User: What chemical problem does this site on a PIN domain-containing protein from Cyanophyceae pose for a nanobody?

Target: MKVIIDTNVLIAANGRDCPQVTPKCQLRTGQYLRDIKENGIIVIDNQWLILKEYRNKVNQTGQPGIGDAFLKWVLTNQTNSQRCQQVKIHPSEDNSFQEFPDDPQLKKFDPSDRKFVAVALAAQDCPPIINAVDSDWAEFYEALTIYGISIEFLCGEIVSPQTTQAQVPNPP

Starting nanobody: QVQLVESGGGLVRTGGSLRLSCAASGSDLRYLKFKWYRQAPGLQREWIATILPNGFVNYASSVEGRFTGSRENEETVYLYLNNLEPEDTAVYYCEVMVARTRERYWGQGTQVTVSS

A model of the two together, with the target as the first chain:
Amino acid sequence: MKVIIDTNVLIAANGRDCPQVTPKCQLRTGQYLRDIKENGIIVIDNQWLILKEYRNKVNQTGQPGIGDAFLKWVLTNQTNSQRCQQVKIHPSEDNSFQEFPDDPQLKKFDPSDRKFVAVALAAQDCPPIINAVDSDWAEFYEALTIYGISIEFLCGEIVSPQTTQAQVPNPP
Amino acid sequence: QVQLVESGGGLVRTGGSLRLSCAASGSDLRYLKFKWYRQAPGLQREWIATILPNGFVNYASSVEGRFTGSRENEETVYLYLNNLEPEDTAVYYCEVMVARTRERYWGQGTQVTVSS
Repeated sequence: MKVIIDTNVLIAANGRDCPQVTPKCQLRTGQYLRDIKENGIIVIDNQWLILKEYRNKVNQTGQPGIGDAFLKWVLTNQTNSQRCQQVKIHPSEDNSFQEFPDDPQLKKFDPSDRKFVAVALAAQDCPPIINAVDSDWAEFYEALTIYGISIEFLCGEIVSPQTTQAQVPNPP
Repeated sequence: QVQLVESGGGLVRTGGSLRLSCAASGSDLRYLKFKWYRQAPGLQREWIATILPNGFVNYASSVEGRFTGSRENEETVYLYLNNLEPEDTAVYYCEVMVARTRERYWGQGTQVTVSS
């Protein structure tokens, strides 16, 4: 199973510095990361854009969490093509990418998240982007799926910007 | 619900050029992601290029610089094969993914044969 993993999954699995994380969300994200580490393939760019964000945003103070262990695993396995698929993407102006859709409905999509979309579109099989819960990804869900991007929310249903709480169904 | 018609294959001498085309027909033809593959006898299918809905093209390293993909419109893409060598001999396939359903469709392929 090949997947692109948003940084918030690692953060949620650690349970630190993520005020939206319930104990159920932390458990679900942690189990997911362990499953990928055992039997999956992580998809990242080949220019250290995703890995740099992981290193910058995953809190490494205190006892190591599941997200920290996952990051270490990715760093160790990044050149192993059986565990990590690296994808070339092409940066453009304004912290965006040539692969990112030129669509007015996506103009306000967070530039720091565009690398995940660019990787999904550049990858041969368009692997799903895995999220914990994130209102920005939920707000732009429909506009992104028009381009064939699959987004999976581990910690609930898609939320709109007008909804202040995520609905959290049990994930399968 | 989507049908693909590949064309433009044929016999060409080493150093020659061909233009392959892939035309989609059916419903829901906006935002198609097109891919070109090739398969030589006895080998696995090899990815060559991906043509994104916005027209940007990603290439396999094996063909970058010699092959050029382009998007004519929402339903039609080309693959220009330049400086062909005998090892480029293969059946060339077009695949499309329909963005809304993520369903994938394949053409029947077009034969490219490069003689020495």

Model: It mixes greasy helical side chains with polar loops, so a binder must cover hydrophobic surface while replacing the hydrogen bonds that buried polar groups lose to water. All structures and binding effects here are computed, not measured. Nanobody numbering is sequential, with no antibody scheme.

User: Round 1 pairs Y31R in CDR1 with P53Y in CDR2. Both original residues touch target Y147, and Y31 also meets I146. Gain, loss, or wash?

Model: A predicted loss, with no reliable pose. Putting charge against this hydrophobic patch may be costly, though either mutation could be responsible.

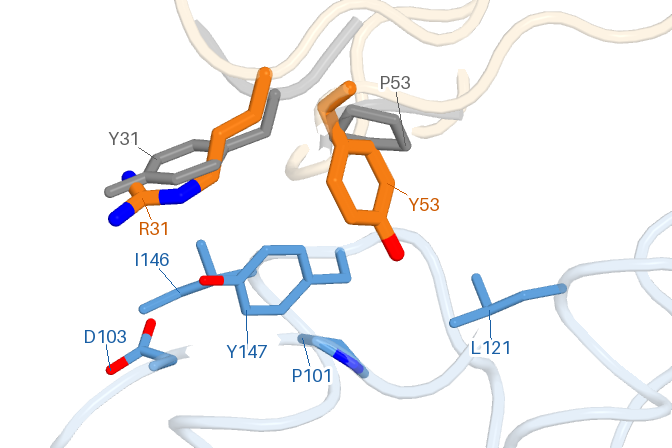
Y31R and P53Y near target I146 and Y147, with old side chains gray, new ones orange and target residues blue. Only one of the repeated predictions is pictured each time, with dashes for its possible hydrogen bonds; a bond that most other predictions lack is treated as absent in the text.

User: Binder L52 rests against target E99 and L121, while R102 in CDR3 hydrogen-bonds to the C126 and G148 backbone. Do L52N and R102N damage binding?

Model: They do; predicted binding suffers, and the pose is uncertain. Asparagine probably lacks both leucine's greasy surface and arginine's reach.

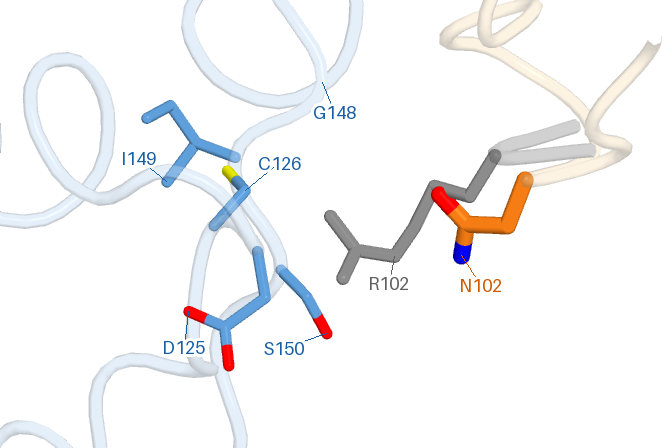
R102N beside target C126 and G148.

User: With L52F and P53V, replacing residues against target E99, L121 and Y147, is the variant a poorer binder?

Model: Yes, poorer in prediction. Phenylalanine might crowd the site, but without a trustworthy pose the cause stays open.

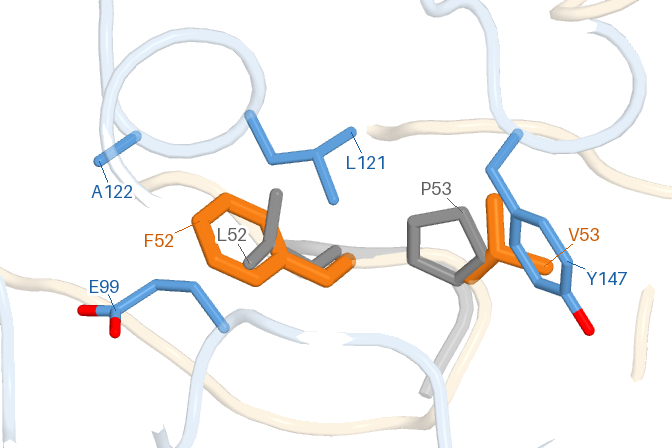
L52F and P53V among target E99, L121 and Y147.

User: Next come K33R and M97R. K33 bonds to the target's L121 and A123 backbone, and M97 touches C126. Which way does it go?

Model: A computed loss, with no settled pose. The bulky, charged guanidinium groups may be hard to bury here.

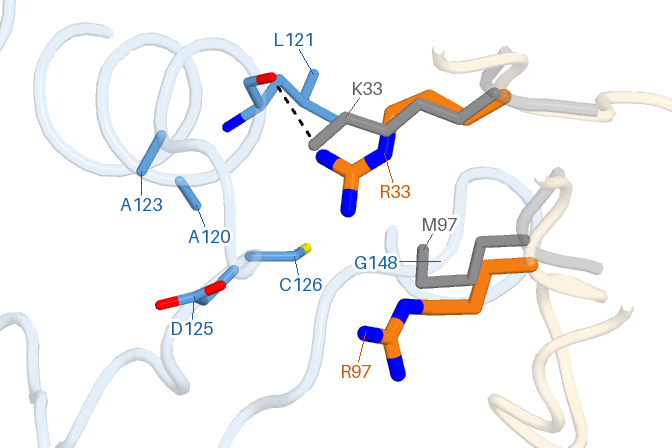
K33R and M97R near target L121, A123 and C126.

User: Binder N54 hydrogen-bonds to the target's Q98 backbone, and F56 covers H90, Q98 and E99. Do N54Q and F56L hurt?

Model: They do; modelled binding suffers badly. The pose is unresolved, but a longer amide could overshoot its partner, and leucine lacks the ring's flat face.

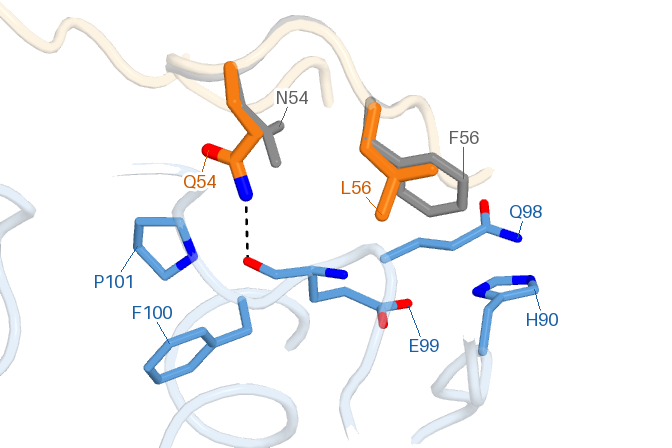
N54Q and F56L by target H90, Q98 and E99.

User: N54A removes that amide, and N58F replaces a CDR2 residue grazing target K88, H90, E99 and A122. A poorer binder?

Model: Yes, far poorer by prediction, with no dependable pose. Alanine's side chain cannot hydrogen-bond, and phenylalanine may suit these mostly polar neighbors badly.

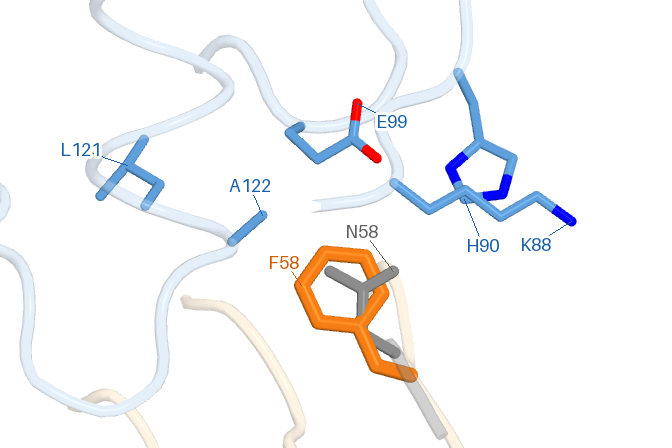
N58F near target K88, H90, E99 and A122.

User: What about N58S at that light contact, plus M97Y beside target C126: gain, loss, or wash?

Model: A large predicted loss, and no clear placement. Tyrosine may fit worse than flexible methionine, or serine may be too short.

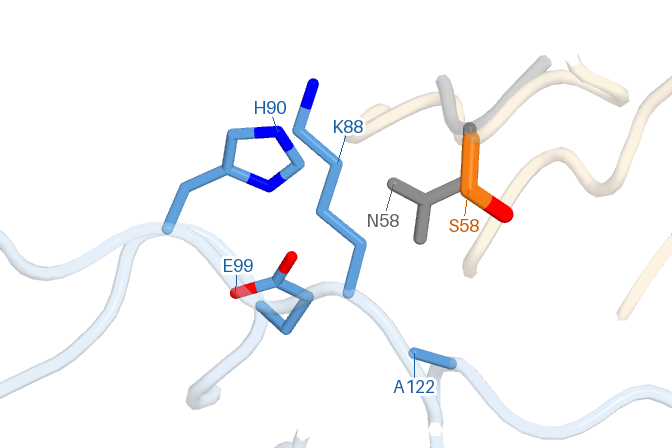
N58S near target H90 and E99.

User: Round 8 combines P53V by target Y147, N58H at that same light contact, and R100Y in CDR3, where arginine has no steady partner. Is binding damaged?

Model: It isn't; predicted binding improves, and this becomes the working design. V53 keeps the Y147 contact, while H58 bonds to target E99 and touches A122. Y100 lies against target I146 and V168, with a backbone-to-backbone bond to I146. Binder D28 and R30 engage the target's tail around Q165 and V168, though K33 loses its A123 bond and K35 its snug fit against Q124. The broader interface may explain the gain, which no mutation can claim alone.

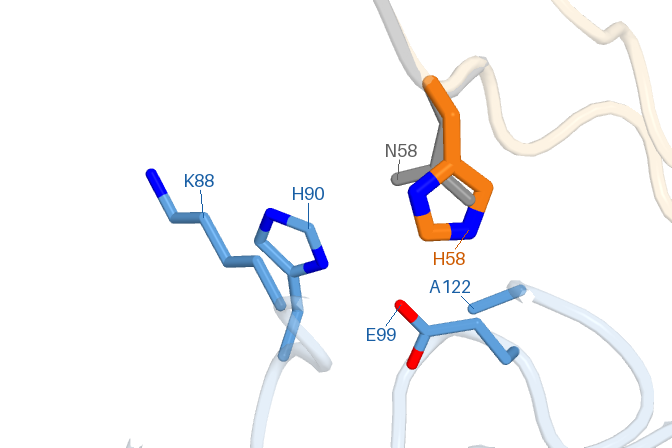
N58H beside target E99 and A122.

User: N54I and R102Q replace residues bonding to the target backbone at Q98, C126 and G148. Is this poorer than the working design?

Model: Yes, much poorer in the model, with no credible pose. Isoleucine's side chain cannot donate a hydrogen bond, and glutamine may fall short.

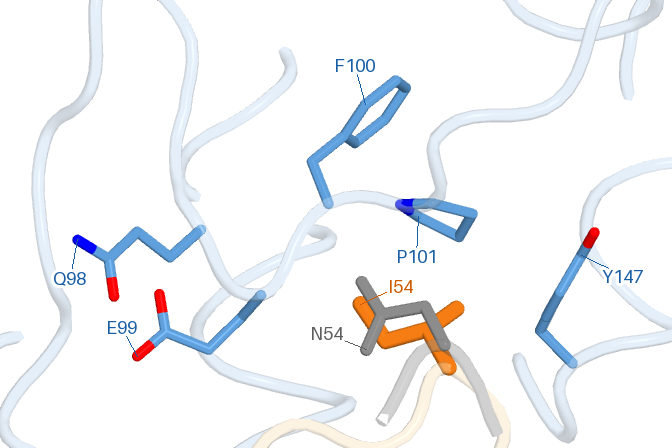
N54I near target Q98 and F100.

User: Binder D28 bonds to target Q165, and Y100 contacts I146 and V168. How do D28N and Y100R fare?

Model: A predicted wash, so the working design stays. N28 has no steady partner, and binder R30 and Y31 lose some tail contacts. R100 still touches I146 and keeps the backbone bond, suggesting that the ring is dispensable.

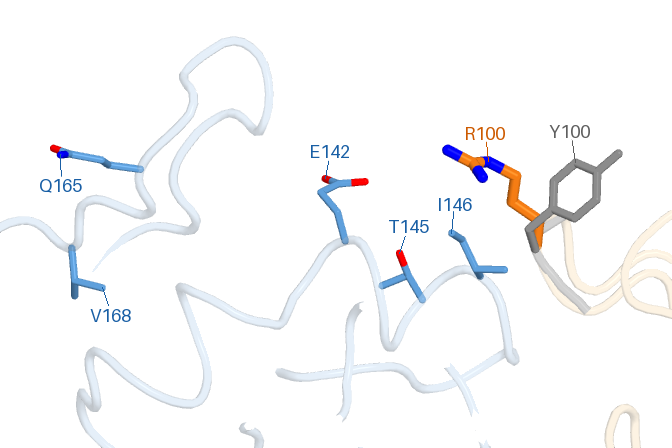
Y100R near target I146, Q165 and V168.

User: Do K33V, N54Y and F56H do damage? The originals hold the target's L121 backbone, Q98 backbone and H90/Q98/E99 surface, respectively.

Model: They do; computed binding drops sharply and the pose is doubtful. Tyrosine may be too large for the amide's place, but the mutations cannot be separated.

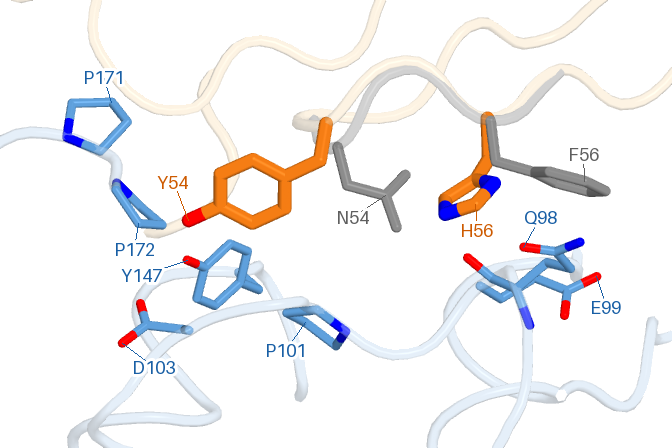
F56H and N54Y near target Q98, E99 and P101.

User: N54S alters the partner of target Q98, and Y100D the residue against I146 and V168. Poorer?

Model: Yes, predicted to be far poorer, without a reliable pose. Serine may not reach, and aspartate puts charge close to hydrophobic surface, whereas arginine offers a long hydrocarbon stem.

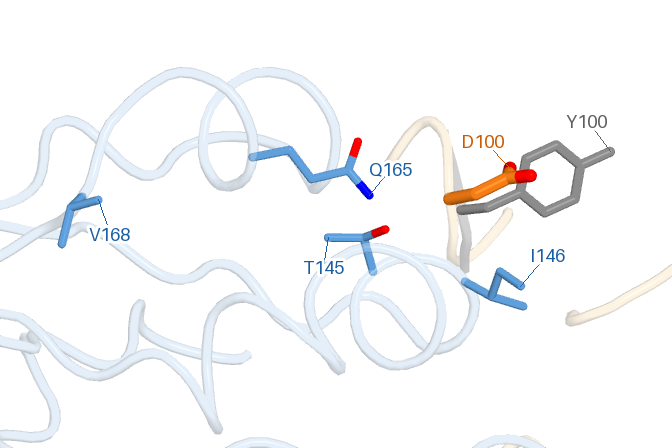
Y100D beside target I146 and V168.

User: Binder Y31 now spans target I146, Y147 and V168 through P171, bonding to the P169 and N170 backbone. V53 touches Y147. Are Y31L and V53R a gain, loss, or wash?

Model: A large modelled loss, with placement uncertain. Leucine lacks tyrosine's ring and hydroxyl, and arginine may crowd Y147.

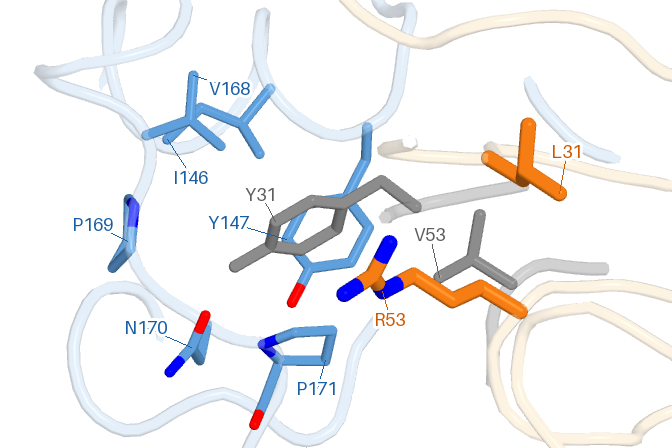
Y31L and V53R near target I146, Y147 and V168 through P171.

User: Binder K35 bonds to target Q124, including its backbone, while R104 has no steady contact. Do K35Q and R104L harm binding?

Model: They don't; predicted binding improves greatly, and both carry forward. Q35 keeps the backbone bond and nestles against Q124, while L104 makes no lasting contact. Binder K33 regains its A123 bond, and R30 loses its Q165 bond. A neutral amide may be cheaper to bury than lysine, though L104 could help indirectly.

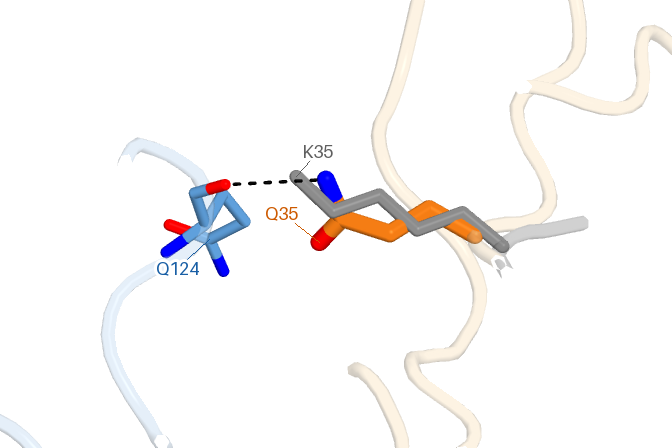
K35Q beside target Q124.

User: Q35K restores lysine at target Q124. A99L replaces an alanine that touches Y147 and bonds backbone-to-backbone with G148. A poorer binder?

Model: Yes, far poorer by prediction, with no convincing pose. Lysine's charge may cost again, or leucine may push the backbones apart.

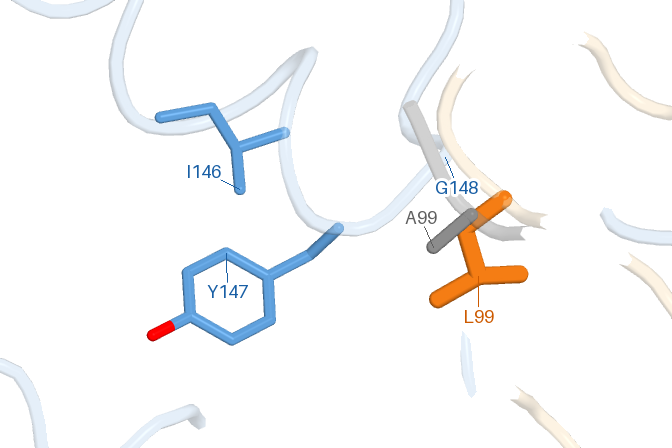
A99L near target Y147 and G148.

User: K33I replaces the residue bonding to the target's A123 backbone, and H58N the one against E99 and A122. Gain, loss, or wash?

Model: A predicted gain, giving a new working design. I33 only brushes target L121 and Y147, N58 bonds to H90, and binder R30 recovers its Q165 bond. Shedding a partly buried charge might help, but the contacts don't settle it.

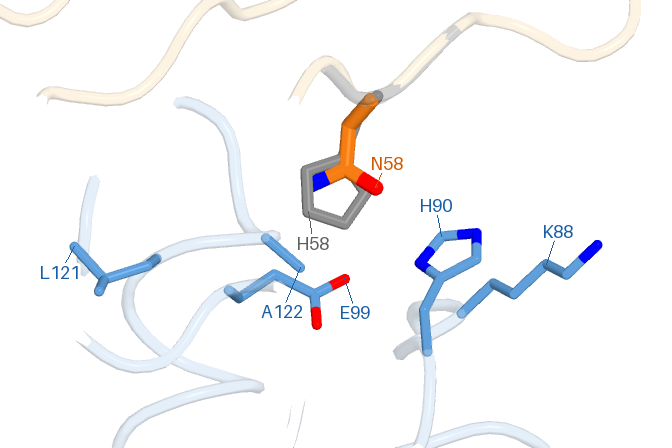
H58N near target H90, E99 and A122.

User: Binder R30 bonds to target Q165, V168 and N170 and touches P171, while N58 bonds to H90. Do R30G and N58S damage binding?

Model: They do; expected binding suffers heavily. Neither new residue holds a steady contact, and binder D28 and Y31 lose some tail contacts, although R102 gains one with target S150. Arginine probably helps secure the tail, but serine may share the blame.

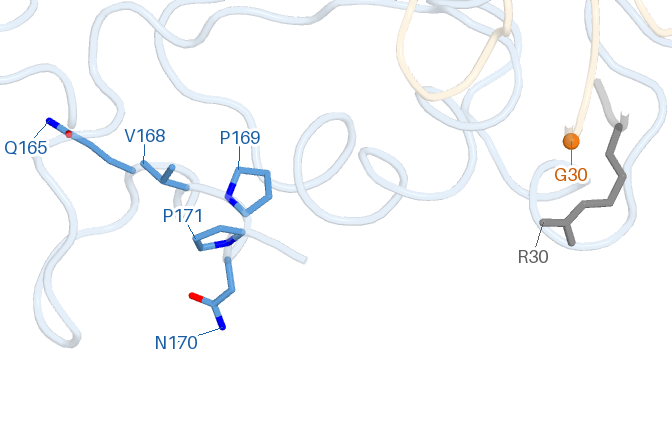
R30G beside target Q165, V168, N170 and P171.

User: Which design is best overall?

Model: The one from round 16, carrying K33I, K35Q, P53V, R100Y and R104L. It is predicted to bind far better than the start, with a confidently modelled interface.

Final nanobody: QVQLVESGGGLVRTGGSLRLSCAASGSDLRYLIFQWYRQAPGLQREWIATILVNGFVNYASSVEGRFTGSRENEETVYLYLNNLEPEDTAVYYCEVMVAYTRELYWGQGTQVTVSS

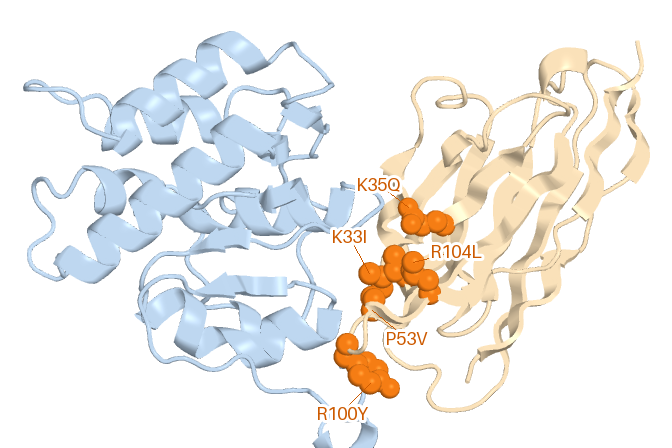
The final complex, with the target pale blue, the binder pale orange and side chains that differ from the start as orange spheres.

User: What does this target want from a binder?

Model: The predictions favor hydrogen bonds to its backbone around a hydrophobic patch, though combined mutations leave individual preferences tentative. Binder Y31, V53 and A99 surround target Y147, suggesting a large aromatic with compact neighbors, while L52 covers L121. Long arginines at binder positions 30 and 102 reach the target's tail and its C126 and G148 backbone. Short amides at 54 and 58 flank aromatic F56 along the target's H90 to F100 stretch. Neutral Q35 and framework W47 meet target Q124. Binder position 33 accepts isoleucine, and 100 takes tyrosine or arginine.

The predictions argue against replacing binder N54, as every variant that does so fares far worse. They also discourage added bulk at 52, 53 or 99, serine at 58, aspartate at 100, and stripping away the side chains of R30, Y31 or R102.